Mutating a minibinder against a DUF4087 domain-containing protein

Let's begin with the surface our binder covers. The target is a DUF4087 domain-containing protein from Burkholderiaceae, and the site is a short helix near its C-terminus, together with neighboring loops and strands. Lysines and arginines lie here among nonpolar side chains and a few aspartates.

The target sequence: MKIARIRLATRVLGTVFALAVATHAVAAPEKRCGWLENPTPANWWLVDKDDSWTLSTQGSPPVPGLDEMPDMSTHGWVVTNAGMHGYGCACLDLEIDPRTREVTRIVAARPLPLKRCKADRALPAP

Our starting binder, 94 residues long: MEKLLELVADEVRKQLGLPADTELESFFEDFKLEPGGRDGFSVVNPEDPDRPVIVYVEADKNGKISSVELFAPYPAENEYSEKWVDLTAEAQAL

Every structure and effect here is computed, and none has been confirmed by experiment. Each candidate is a mutation of the best binder so far, which we call the baseline.

1. We start with Y80D, in a binder loop, where the tyrosine rests against target D93, A108, A109 and R110. The variant is predicted to bind far less tightly than the baseline. No reliable pose emerges, probably because a small, charged aspartate cannot cover the patch that the ring covers.

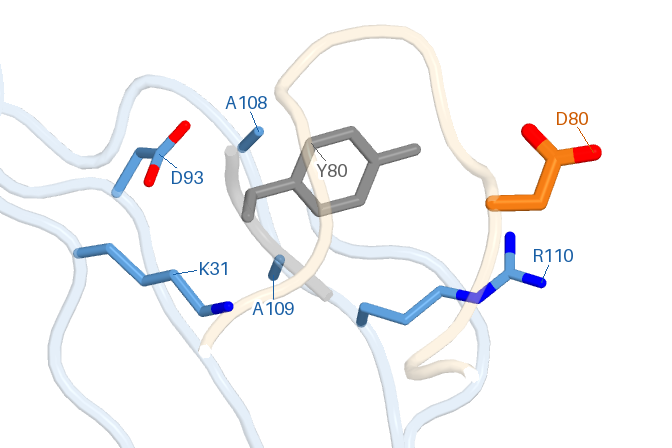
Y80D laid onto the baseline pose, with the old side chain gray, the new one orange, and target K31, D93, A108, A109 and R110 blue. Only one of the repeated predictions is pictured each time, with dashes for its possible hydrogen bonds; some don't hold up in repeat predictions, and the text doesn't count them.

2. D30L changes a loop aspartate that has a backbone hydrogen bond with target R121. Swapped into the baseline, it severely impairs predicted binding. The binder's placement becomes uncertain. Aspartate may support the loop's shape, or suit the nearby positive charge, in a way leucine cannot.

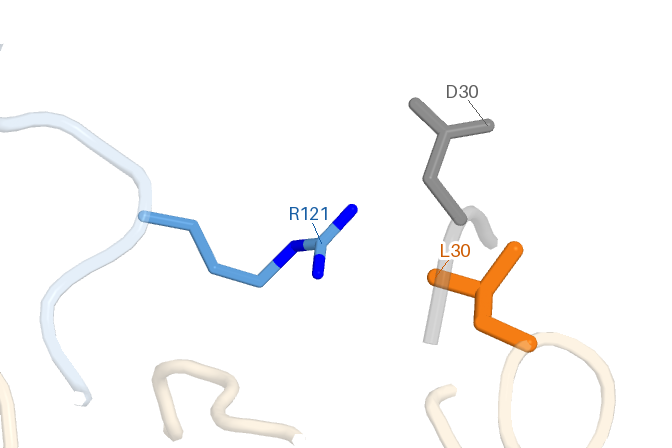
D30L laid onto the baseline pose, beside target R121.

3. Next comes Y56D, on the binder's third strand, where the ring lies against target K115 and A119. The computed consequence is that binding worsens sharply. We get no trustworthy pose, which suggests that a negative charge near the lysine cannot replace the ring's packing.

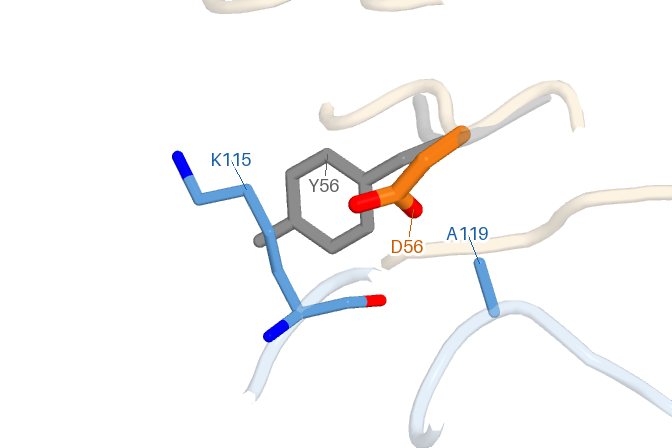
Y56D laid onto the baseline pose, with target K115 and A119.

4. E82F replaces a fifth-strand glutamate that touches target C91 and L112 and forms a salt bridge with R116. The prediction: strongly unfavorable. The complex cannot be placed with confidence. Phenylalanine offers nonpolar surface, but that apparently does not make up for the charge pair.

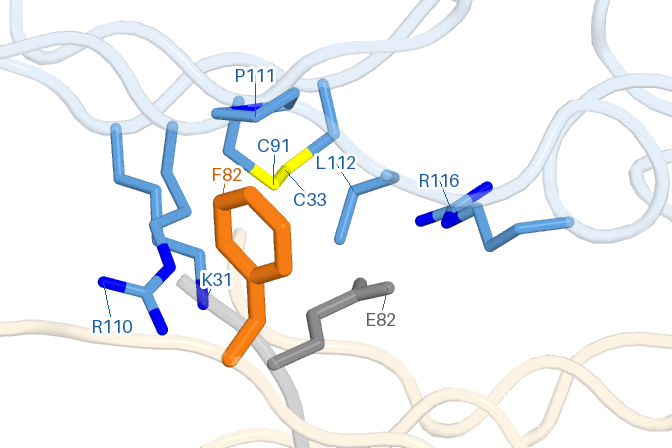
E82F laid onto the baseline pose, with target residues including C91, L112 and R116.

5. I54K alters a third-strand isoleucine nestled against target R116, A119 and D120. If we apply it, binding is expected to fall steeply. No dependable pose results. Lysine could in principle pair with target D120, but it probably spoils the snug packing and is repelled by R116.

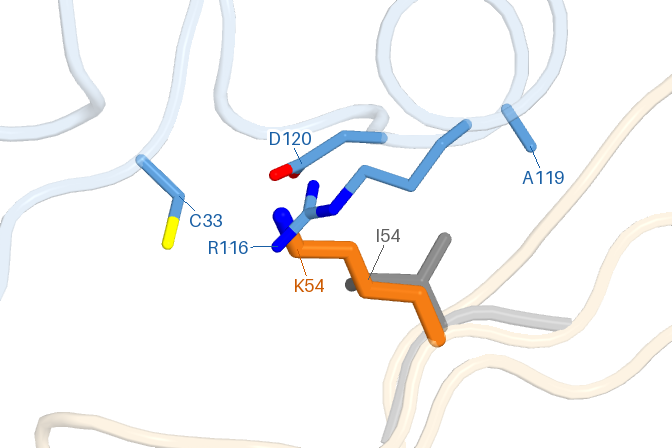
I54K laid onto the baseline pose, with target C33, R116, A119 and D120.

6. W84E replaces a fifth-strand tryptophan that leans on target P113. This variant is predicted to bind far more tightly, and it becomes the baseline. The glutamate only grazes that proline, but elsewhere binder G40 gains a backbone hydrogen bond with target R121, and binder F41 bonds backbone to backbone with target A119. Perhaps removing the bulky ring lets the binder settle closer, and the negative charge may also suit this basic surface.

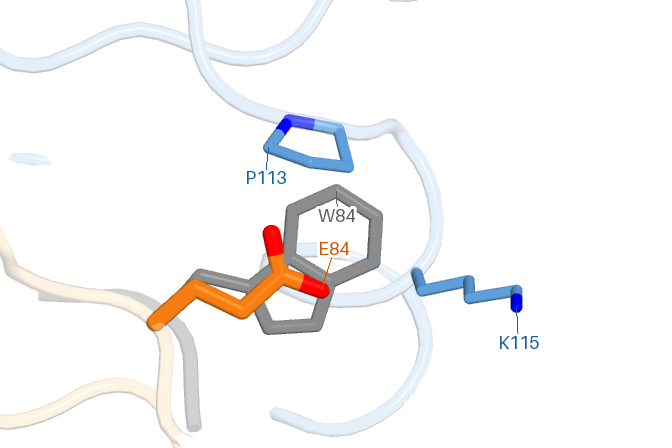
W84E, with target P113 and K115.

7. With E84 carried forward, Y56Q revisits the tyrosine that lies against target K115 and A119. Introduced into the new baseline, it greatly weakens modelled binding. The pose is unreliable. Neutral glutamine fares poorly just as aspartate does, so the missing ring is the likely common cause.

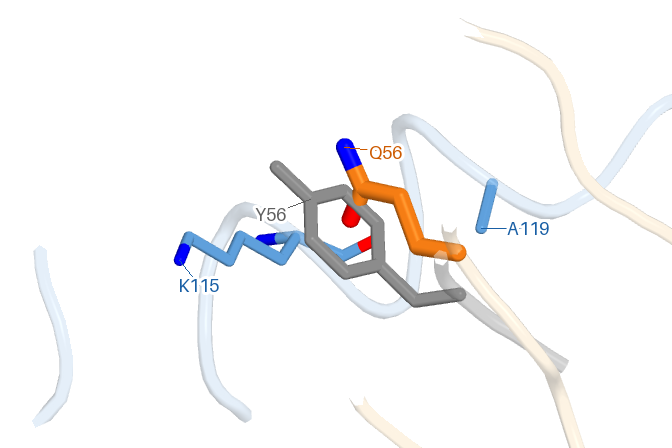
Y56Q, with target K115 and A119.

8. Now consider E82L. In this baseline, the glutamate touches target C33 and C91 and pairs with R116. Predicted binding worsens greatly. Leucine finds no consistent partner, and other contacts disappear: binder F41's backbone bond with target A119, binder D50's salt bridge with target K49, and binder E69's packing against target K115. The glutamate may help hold the wider interface in position.

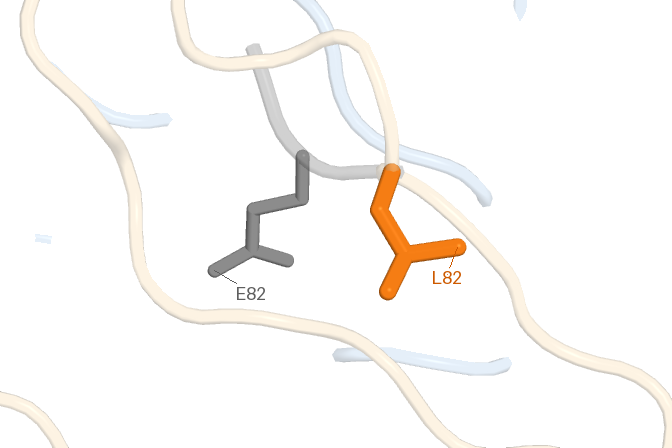
E82L, with the baseline binder laid onto the variant's pose.

9. E82F returns, now alongside E84, replacing the same glutamate beside target C33, C91 and R116. The computed verdict: strongly unfavorable. Again there is no credible pose. Neither nonpolar replacement can form the salt bridge, which points to the carboxylate as the important feature.

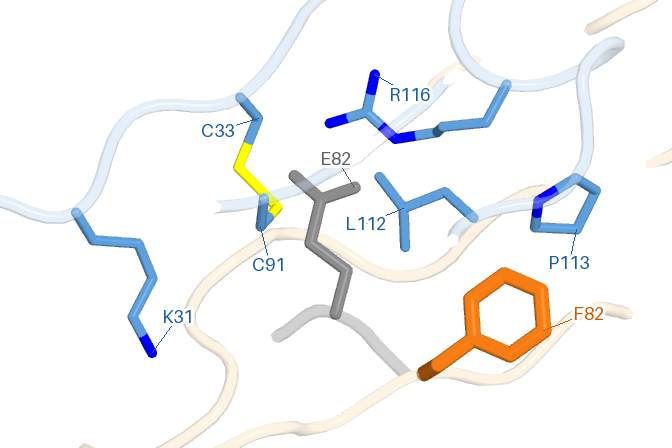
E82F, with target residues including C33, C91 and R116.

10. S81Q lengthens a loop serine that touches target R110 and has a backbone hydrogen bond with target K31. If we make this mutation, predicted binding goes down. Glutamine still meets the arginine, but the hydrogen bond is gone, and binder Y80 loses contact with target D93. The longer side chain probably shifts the loop.

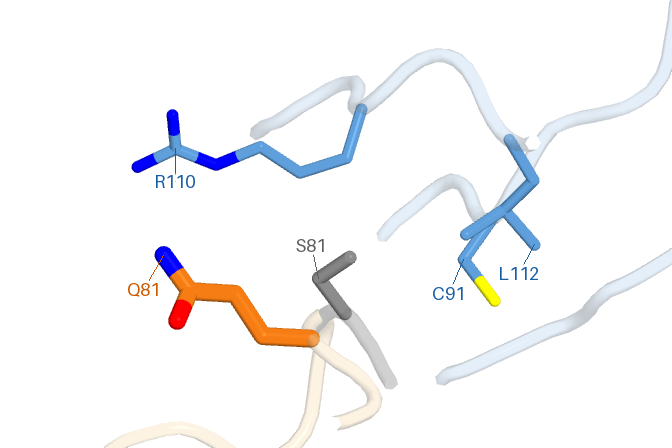
S81Q, with target C91, R110 and L112.

11. F71M changes a fourth-strand phenylalanine seated against target P113, K115 and R116. The modelled complex holds together far less tightly than the baseline's. Its geometry is uncertain. Methionine is also nonpolar, so the ring's flat, rigid shape seems to matter.

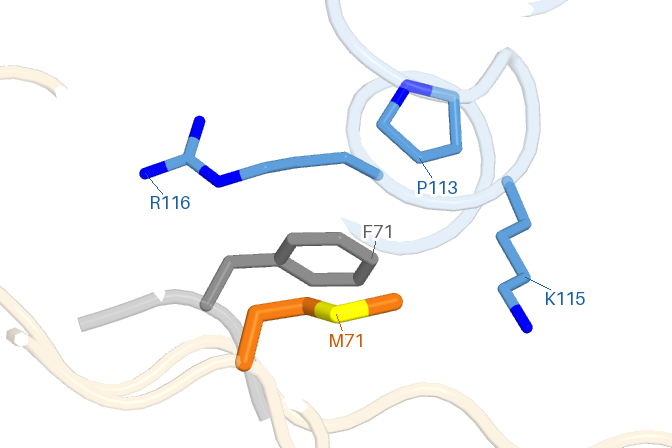
F71M, with target P113, K115 and R116.

12. F31Y adds a hydroxyl to a loop phenylalanine that only brushes target R121. Swapped in, it badly impairs predicted binding. No convincing pose appears, and the slight original contact does not explain so large an effect.

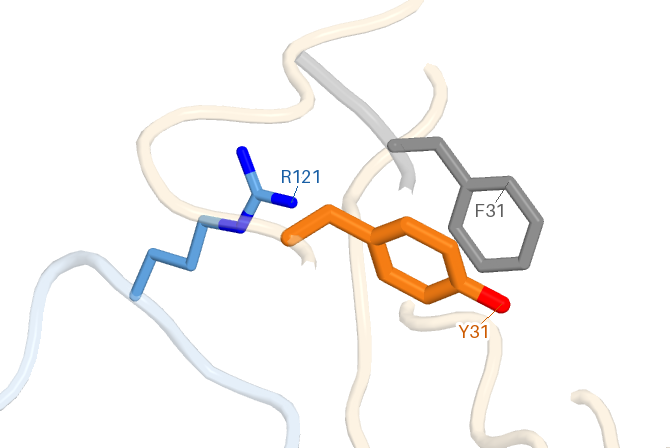
F31Y laid onto the baseline pose, near target R121.

13. We turn to G40M, on the second strand, where glycine makes its backbone hydrogen bond with target R121. The expected result is much weaker binding. The binder finds no clear seat, plausibly because a side chain here obstructs the backbone's close approach.

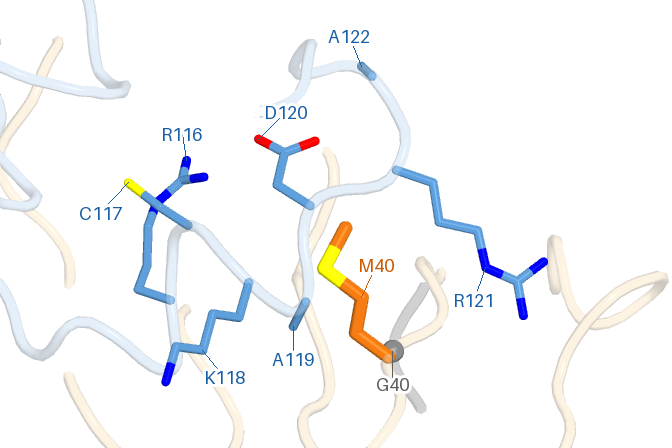
G40M laid onto the baseline pose, with target residues R116 through A122.

14. S67D replaces a fourth-strand serine that scarcely reaches target K115. The prediction: favorable, so this candidate becomes the baseline. Aspartate forms a salt bridge with that lysine. Binder F41 loses its backbone bond with target A119, and binder E69 its packing against target K115, but the new charge pair appears to outweigh those losses.

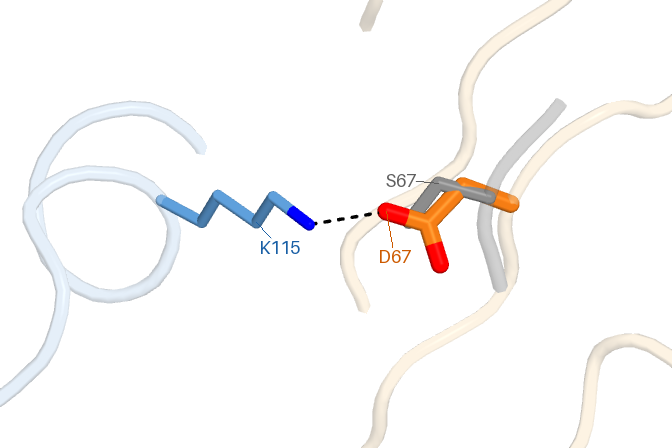
S67D, with target K115.

15. With D67 and E84 in place, F31D puts an acid where phenylalanine lightly touches target R121. If we apply it, computed binding drops steeply. There is no reliable pose, and so no evidence of a useful pairing with the arginine.

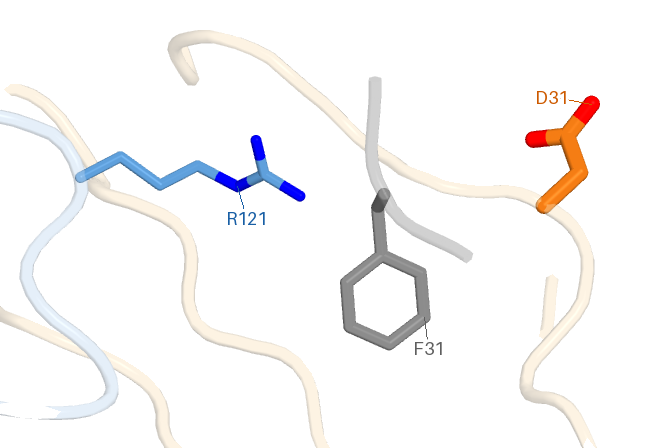
F31D laid onto the baseline pose, near target R121.

16. F31Q puts a neutral amide at that same spot on the edge of target R121. The variant is predicted to bind far less tightly than the baseline. Glutamine makes no lasting target contact, and the binder adopts a different pose. Taken with tyrosine and aspartate, this suggests that a fully nonpolar ring supports the binder's own structure here.

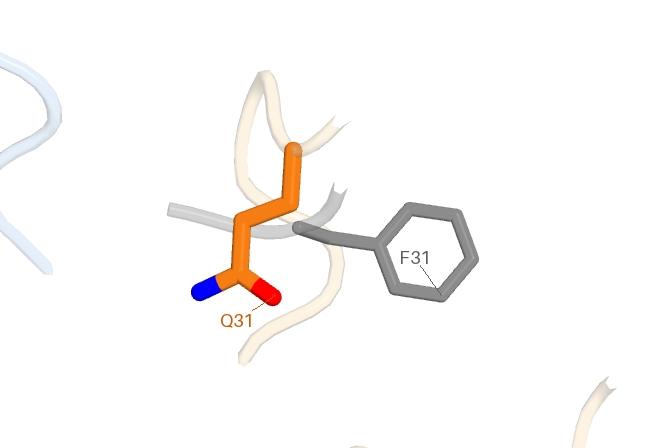
F31Q, with the baseline binder laid onto the variant's pose.

17. F41R changes a second-strand phenylalanine that now only skims target A119. Placed in the baseline, it impairs predicted binding. Arginine restores the backbone bond with that alanine, but presses against the similarly charged target R121. Binder D30 loses its hydrogen bond with target R121, while binder R38 and E82 lose packing against target K118 and C33, respectively. Binder D50 also comes close to target D50. Repulsion and lost contacts probably outweigh the recovered bond.

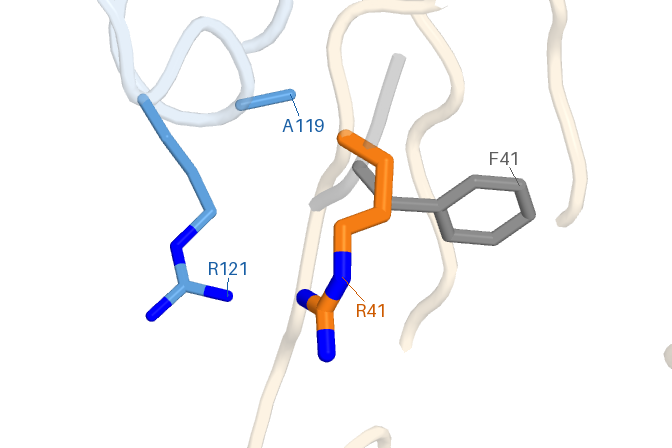
F41R, with target A119 and R121.

The best design overall is therefore S67D+W84E, predicted to bind far better than the start, with a confidently modelled interface.

Its sequence: MEKLLELVADEVRKQLGLPADTELESFFEDFKLEPGGRDGFSVVNPEDPDRPVIVYVEADKNGKISDVELFAPYPAENEYSEKEVDLTAEAQAL

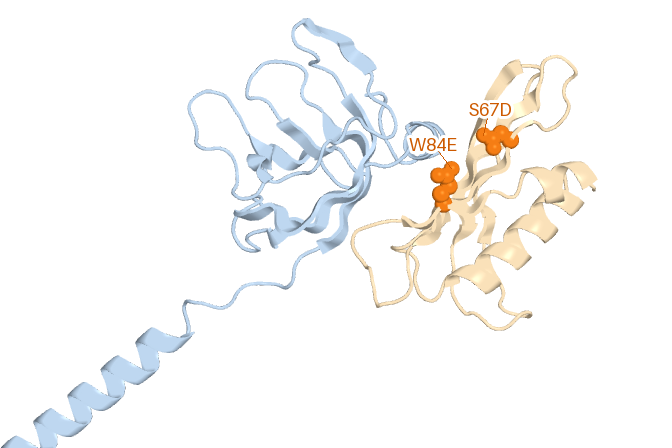
The final complex, with the target pale blue, the binder pale orange, and the side chains of S67D+W84E as orange spheres.

So what does this target want from a binder? The predictions favor a nonpolar face against its short helix, with isoleucine at binder position 54 and aromatic rings at 56 and 71. They also favor tyrosine at 80, which in the final design covers target D93, A108 and R110 and hydrogen-bonds to that arginine.

Around this packing, they favor acids that reach the target's basic side chains: binder E82 with target R116, binder D67 with target K115, and binder D39, never varied here, with target R121. Glutamate is preferred to tryptophan at binder position 84, although it makes little direct contact. Binder D30, F31, G40 and S81 are best kept, probably for local shape and close backbone approach.

The predictions argue against trading the rings at 56, 71 and 80 for polar or flexible side chains, making position 82 nonpolar, adding bulk at 40 or 81, and placing positive charge at 41 or 54, beside the target's arginines.